The target was the toxin component of a RelE/ParE-family toxin-antitoxin system from Campylobacterales.

Target sequence: MWSIDFVNQKAVDEFLGIPKNIRSRLTHIFELLKIQGNQLGEPHTKSLQDGFFEIRAKSSEGIARSIYCYQKGKQILILISVVKKKDKLPKSIMQIAKYRLKEFENGNN

Starting nanobody, numbered sequentially along the chain: QVQLVESGGGVVQPGRSLRLSCAASGFTFDIIEMGWYRQAPGKQRELVARILSNGYSKNYADSVKGRFTISRDNSKNTMYLQMNSLKPEDTAVYYCAAIELNPGGDEYDHWGQGTQVTVSS

A model of the two together, with the target as the first chain:
């Protein structure tokens, strides 16, 4: 069984700041990830570049996205979550995700 | 029923140390964050330290950085606060808190009953 962890406090705050009915759709996908791990794929998850993955949830309030990666020991690490009314992710989001992952790996590896 | 039980409080002289413990039980879902908060008489409750479920990500209030250390033993569902170089300004009731996240996306904030820390000569 895989664990879901957040990379830092900012990632927690972002996720909990998502409107509840959008957030609930993301946590449903978290439950699938705990069971299936890296075997879970589309339509629930989308592979990005360099070992990053995305989950998205849509409601009348917008589209929420969480960027995550797989870590040693069956850990799923949530790097950043955003809510947008438009479909496109800003490139700065991937830069922040990469920075947070690097900071996490350097902090206690 | 979710329970957070603090222990380790007491009366100590300035410059001494105390170690607080918070034993957590009765959780059904993920505990994504735990933390210590404190409230002095007539003051608002303030964050002292928090630690994420990953065990590595920690945050401290500026007033306690370098003196206090938070840690978490997930095998015992217990969180600790090592308080060194205690000052009279640290006098407060210290509360354990936890954030539980359920599969439906609800977060639940759980609080202990608090333990008194008094630093006086």
């Amino acid at each position: 069984m895989w664990s879901i962890d957040f990379v830092n406090q900012k990632a927690v705050d972002e996720f909990l700041g998502i409107p509840k009915n959008i957030r609930s759709r993301l946590t449903h996908i978290f439950e699938l990830l705990k069971i299936q791990g890296n075997q879970l794929g589309e339509p629930h998850t989308k592979s990005l570049q360099d070992g990053f993955f995305e989950i998205r949830a849509k409601s009348s309030e917008g589209i929420a996205r969480s960027i995550y990666c797989y870590q040693k020991g069956k850990q799923i690490l949530i790097l950043i979550s955003v809510v947008k009314k438009k479909d496109k992710l800003p490139k700065s989001i991937m830069q922040i995700a990469k920075y947070r992952l690097k900071e996490f790996e350097n902090g206690n590896n | 029923q979710v329970q957070l039980v603090e222990s380790g409080g007491g009366v100590v002289q300035p410059g001494r140390s105390l170690r607080l413990s918070c034993a957590a039980s009765g959780f059904t879902f993920d505990i994504i964050e735990m933390g210590w908060y404190r409230q002095a008489p007539g003051k608002q409750r303030e964050l002292v330290a928090r630690i994420l479920s990953n065990g590595y990500s920690k945050n401290y209030a500026d007033s306690v950085k370098g003196r206090f250390t938070i840690s978490r033993d997930n095998s015992k569902n217990t969180m600790y606060l090592q308080m060194n170089s205690l000052k009279p300004e640290d006098t407060a009731v210290y509360y354990c808190a936890a954030i539980e996240l359920n599969p439906g996306g609800d977060e639940y904030d759980h609080w202990g009953q608090g333990t008194q820390v008094t630093v006086s000569s």

All structures and binding effects described here were computed predictions, not laboratory measurements.

In round 1, D30S, S57T and P103N yielded a binder predicted to grip the target far less firmly than the starting design, which remained the reference (the best design so far). Originally, binder D30 formed a salt bridge with target K34 but sat near the like-charged E31. Binder S57 hydrogen-bonded to the target's V7 backbone, while P103 lay against target E31 and bonded through its backbone to T27. The variant could not be placed reliably, so its contacts offered no explanation.

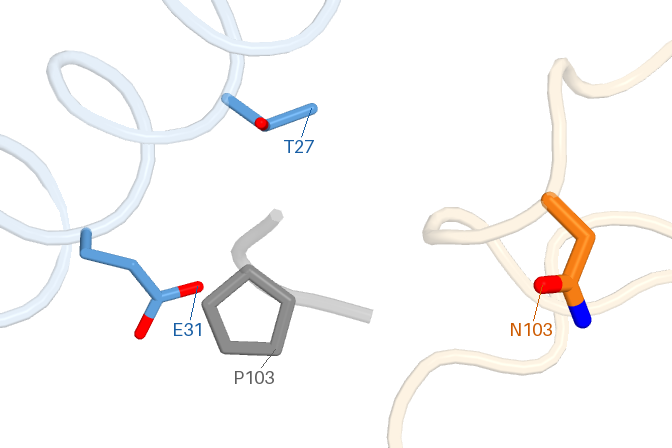
Binder P103N near target T27 and E31, overlaid on the earlier pose, with the old side chain gray, the new one orange and target residues blue. These views use one predicted model apiece and draw its polar contacts as dashes; the description keeps to bonds found in a majority of the models.

With F29S and E33Q in round 2, the complex was expected to form more readily, and this design became the reference. In the binder's CDR1 loop, position 29 made no lasting contact before or after, and position 33 kept its hydrogen bond to target Q9 while shedding its charge. Binder I32 gained packing against target F15, and L101 traded target T27 for I4 and F6. Binder P103 lost its bond to T27, but D30 no longer sat close to target E31. Better hydrophobic packing and less repulsion may explain the gain, though neither mutation was tested alone.

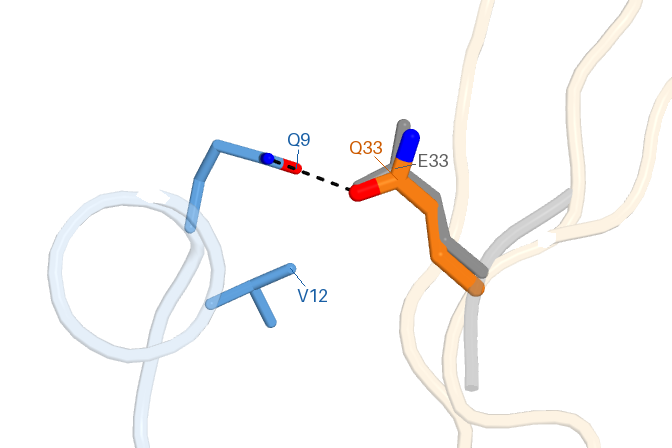
Binder E33Q with target Q9 and V12.

The predicted binding verdict for round 3, G104P and D106T in CDR3, was steady, and the reference stayed. Binder position 104 had no consistent target contact as glycine or proline. D106 had formed a salt bridge with target K20, which the neutral threonine only grazed. Either that bridge mattered little here or the proline offset its loss.

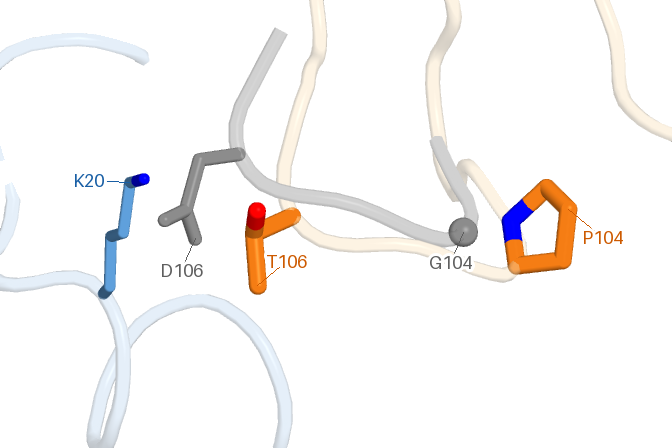
Binder D106T and G104P with target K20.

Round 4 combined D30S, P103N and D106T, giving a binder modelled to hold the target about as firmly as the reference, which was kept. The salt bridges to target K34 and K20 both disappeared. Around target R23, binder Y108 lost its packing and hydrogen bond, while the G105 backbone gained a bond and N103 made slight contact. These changes may have roughly cancelled.

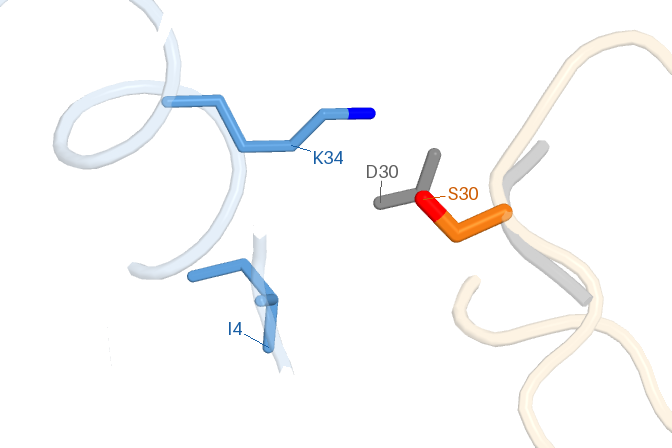
Binder D30S with target I4 and K34.

After S57T, G104P and D106T in round 5, the complex was predicted to form about as readily, so nothing was carried forward. In CDR2, binder S57 had only brushed target V7 and N8, whereas threonine bonded to the V7 backbone and rested against N109. The other mutations behaved as in round 3, suggesting that the new contacts added little.

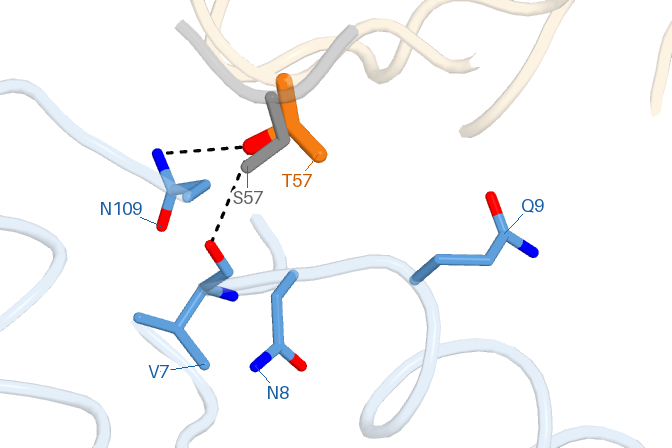
Binder S57T with target V7, N8, Q9 and N109.

For S53F and D106A in round 6, the computed verdict was worsened binding. Binder S53 had hydrogen-bonded to target D5, and phenylalanine, lacking a hydroxyl, found no replacement contact. Alanine gave up the salt bridge to target K20, and binder N54 came away from target F104. Since losing that bridge had been tolerated before, S53F was the likelier cause.

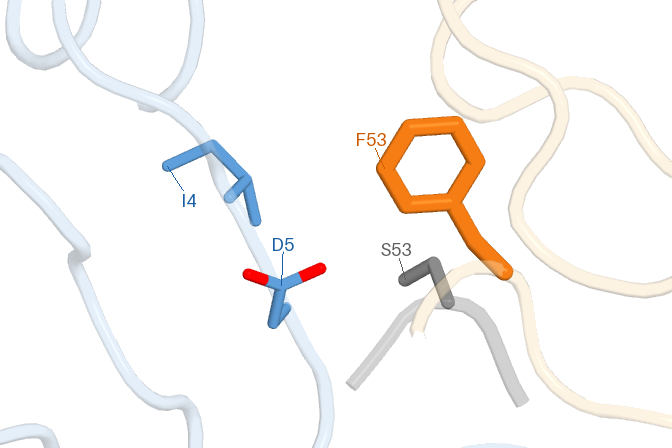
Binder S53F with target I4 and D5.

Round 7, I32Y and N54L, produced a binder with a much weaker predicted grip. In the reference, binder I32 nestled against target F6 and F15, while N54 bonded to the backbone of target F6 and V7 and leaned on F104. No trustworthy pose emerged for the variant. Leucine's side chain cannot make those bonds, and tyrosine may have been too bulky, but both explanations are inferences.

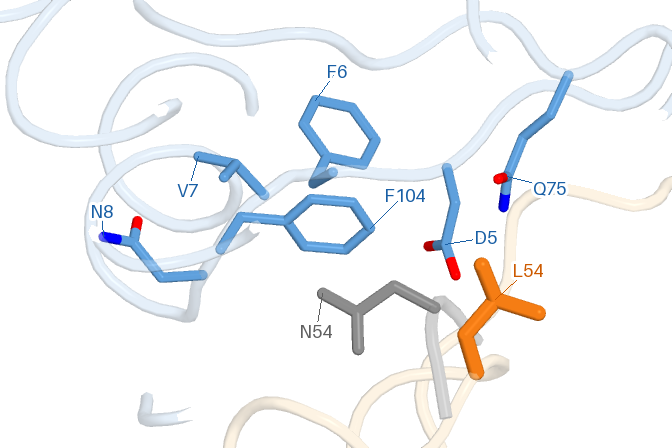
Binder N54L with target D5, F6, V7 and F104.

With S29F, Q33L and D106N in round 8, the complex was expected to form far less readily. Leucine removed the amide that had bonded to target Q9, and asparagine removed the charge paired with target K20. Binder S29 had no regular contact to lose. The variant's placement was uncertain, leaving the loss of a partner for Q9 as only a plausible cause.

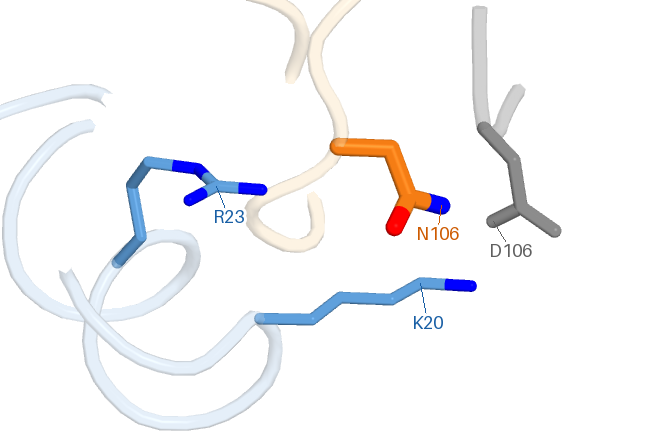
Binder D106N near target K20 and R23, overlaid on the earlier pose.

The verdict on round 9, D30S, S57T and G104P, was improved predicted binding, and all three entered the reference. Binder S30 only skimmed target K34, giving up the salt bridge, T57 lightly touched target V7, and P104 had no stable contact. Binder L52 also lost its packing against target Q9. These contacts did not explain the gain. Proline may have stiffened CDR3 usefully, although it had brought no net benefit alongside D106T.

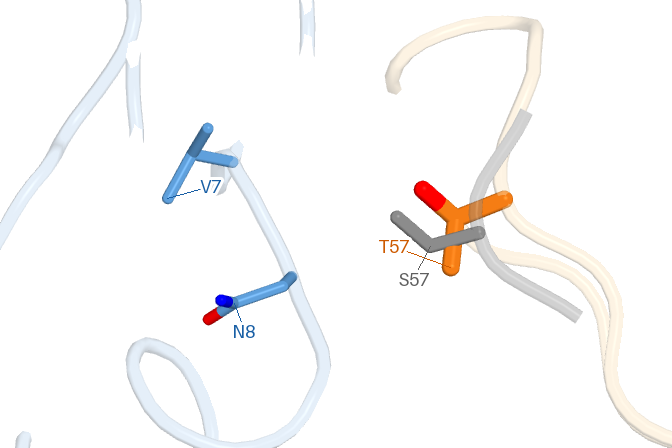
Binder S57T with target V7 and N8.

In round 10, N54E and D106K yielded a binder predicted to hold on far less firmly than the new reference. Binder E54 lost the bonds to the target's F6 and V7 backbone and lay against the acidic D5. Binder D106 had been bridging target K20 and R23, whereas lysine merely grazed N21 and S24. Hydrogen bonds from binder R50 to target Q9 and from binder Y108 to target R23 also vanished. Both new charges probably suited their surroundings poorly.

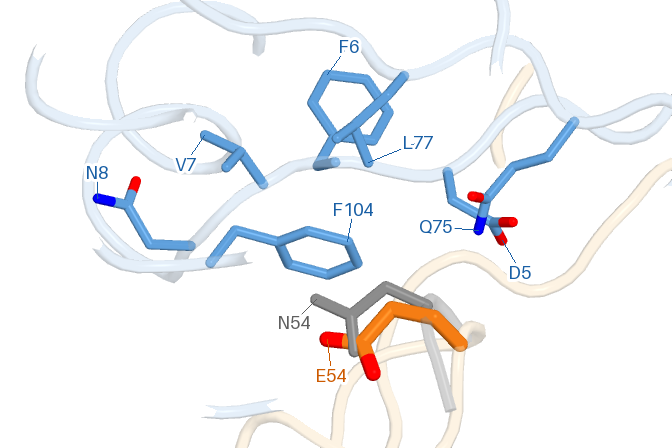
Binder N54E with target D5, F6, V7 and F104.

When the binder took T57S and D106T in round 11, its modelled complex formed much less readily. S57 only brushed target N8 and Q9, and T106 lost the salt bridges to target K20 and R23. Binder L52 regained packing on target Q9, but R50, N54 and Y108 lost bonds to target Q9, V7 and R23, respectively. D106T had appeared in neutral rounds, so any cost it carried seemed to depend on the surrounding sequence.

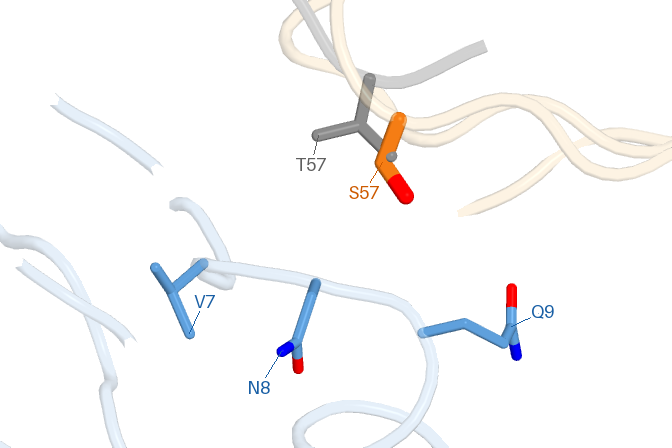
Binder T57S with target V7, N8 and Q9.

Round 12 brought N54G and Y108F, and the computed verdict was sharply worsened binding. Without a side chain, binder G54 lost the bonds to the target backbone and the packing against target F104. Binder F108 still lay against target L16 and R23, but lost contact with F15 and the hydrogen bond to R23. New packing between binder L52 and target F6 apparently could not make up for these losses.

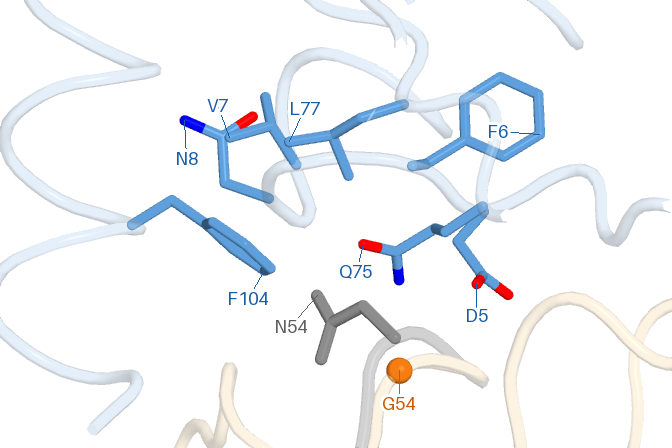
Binder N54G with target D5, F6, V7, Q75 and F104.

Q33K, R50L and L52V in round 13 gave a binder expected to grip far less tightly. Binder Q33 and R50 had both hydrogen-bonded to target Q9. Now K33 lay against target V12, and L50 offered Q9 only packing. The smaller V52 touched target F6 and Q9 as well as N8 and V12, but this wider contact seemed a poor exchange for satisfying the Q9 amide.

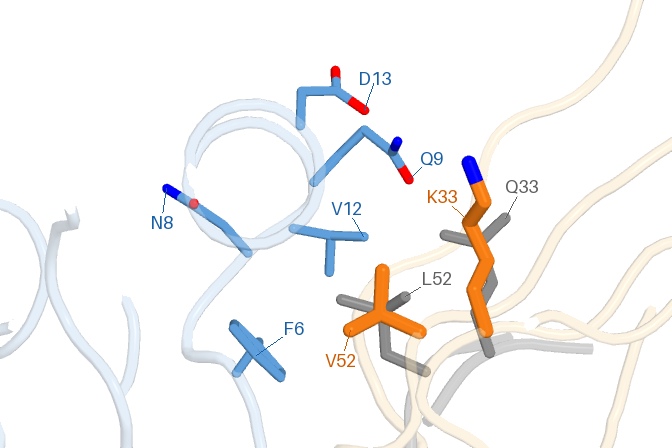
Binder L52V and Q33K with target F6, N8, Q9 and V12.

With S30D and Q33E in round 14, the complex was predicted to assemble far less readily. These reversions put negative charge back at binder positions near target K34 and Q9, and no dependable pose resulted. Both residues had made favorable contacts in the starting design, so a simple inability to bond could not explain the drop. The result did fit round 2's hint that glutamine suited position 33 better.

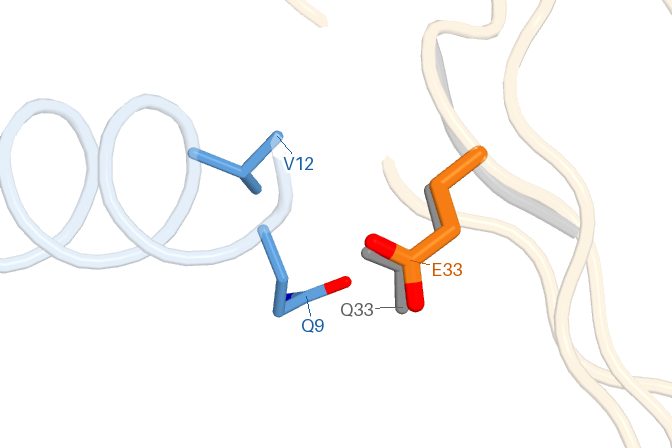
Binder Q33E near target Q9 and V12, overlaid on the earlier pose.

For round 15, N54S and Y56N, the modelled verdict was worsened binding. Binder S54 touched target D5 and F104 but lost the backbone bonds, perhaps for lack of reach. Binder Y56 had rested against target F104 and N108, whereas asparagine made only a hydrogen bond to N108. Losing the broad aromatic surface probably added to the cost.

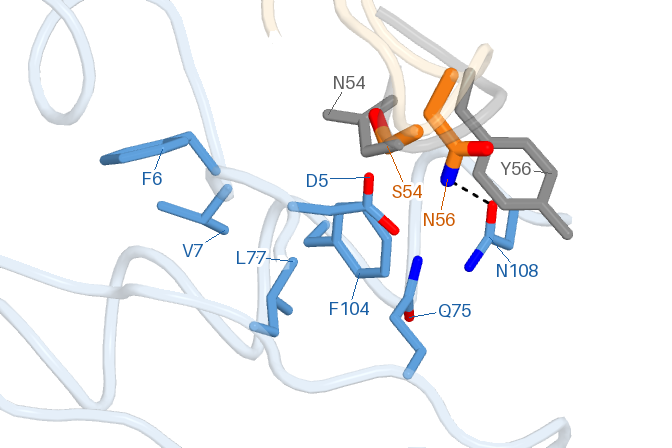
Binder N54S and Y56N with target D5, F6, V7, F104 and N108.

Round 16 introduced I32V, N54H and L101F, yielding a binder with a much looser predicted hold. The shorter V32 kept target F6 but lost F15, and H54 kept the backbone bond to target F6 but not V7. Binder F101 retained leucine's contacts with target I4, F6, F15 and F30 and added T27 and I78. Binder R50, Y56 and Y108 each lost an interaction, however, suggesting that the larger rings may have disturbed the overall fit.

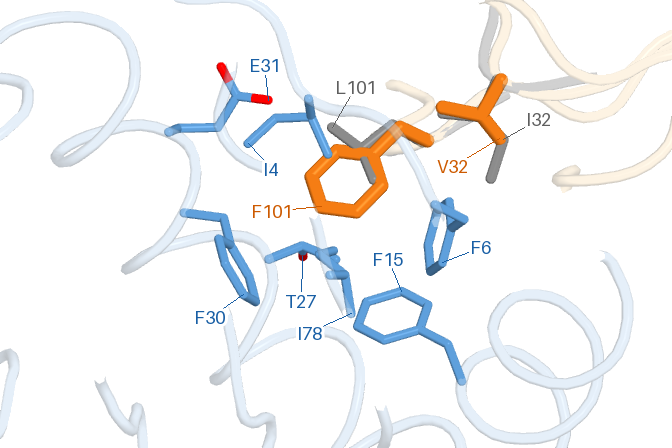
Binder L101F and I32V with target I4, F6, F15, T27, F30 and I78.

After E100S and P103N in round 17, the complex was expected to form more readily, and both mutations joined the reference. Binder position 100 made no persistent contact either way, but N103 reached target L16, where proline had lacked a partner. Binder L101 gained packing and a backbone bond with target T27, and L52 regained target Q9. Meanwhile, binder N102 left target T27, Y108 left target F15, and D106 lost its bridge to target K20. CDR3 may have settled into a better arrangement, though neither mutation could be credited separately.

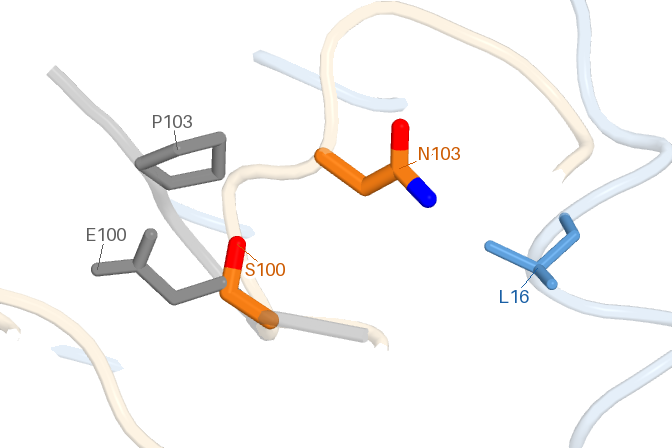
Binder P103N and E100S with target L16, the old binder overlaid on the new pose.

The predicted verdict for S29Y, Q33E and S53G in round 18 was greatly worsened binding. Binder S29 had by now acquired a hydrogen bond to target E31, which tyrosine replaced with packing against T27 and E31. G53 lost the bond to target D5, while E33 still bonded to target Q9. The missing serine bonds and the restored charge could each have contributed.

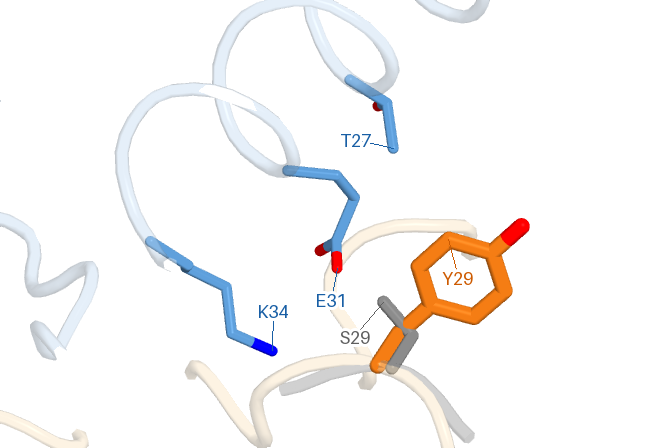
Binder S29Y with target T27, E31 and K34.

The best design overall came from round 17. It carried F29S, D30S, E33Q, S57T, E100S, P103N and G104P, and was predicted to bind far better than the start, with a confidently modelled interface. It included all three mutations that had fared badly together in round 1, a reminder that an outcome depends on the sequence around it.

Final sequence: QVQLVESGGGVVQPGRSLRLSCAASGFTSSIIQMGWYRQAPGKQRELVARILSNGYTKNYADSVKGRFTISRDNSKNTMYLQMNSLKPEDTAVYYCAAISLNNPGDEYDHWGQGTQVTVSS

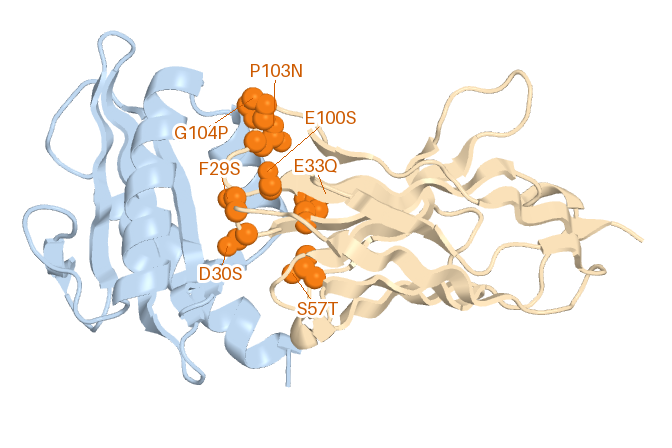
The whole final complex, with the target pale blue, the binder pale orange and side chains that differ from the start as orange spheres.

Taken together, the predictions favored precise polar contacts along the target's D5 to Q9 stretch: a small hydroxyl at binder position 53 for D5, asparagine at 54 for the F6 backbone, and glutamine at 33 with arginine at 50 for Q9. Around these they favored aliphatic side chains, with binder I32, L52, I99 and L101 covering target F6, V12, F15, L16 and F30, and an aromatic Y56 against target F104 and N108. Serines at binder 29 and 30 bonded to target E31 and K34, while a CDR3 carrying S100, N103 and P104 offered its backbone to target R23 and T27.

Because mutations always came in groups, the warnings are patterns rather than isolated effects. The predictions disfavored every variant that replaced binder Q33, S53 or N54, as well as one that put lysine at 106, a position near target K20 and R23. Salt bridges to target K34 and K20 could be spared in some settings, but the predictions argued against trading well-placed hydrogen bonds for extra bulk or hydrophobic contact.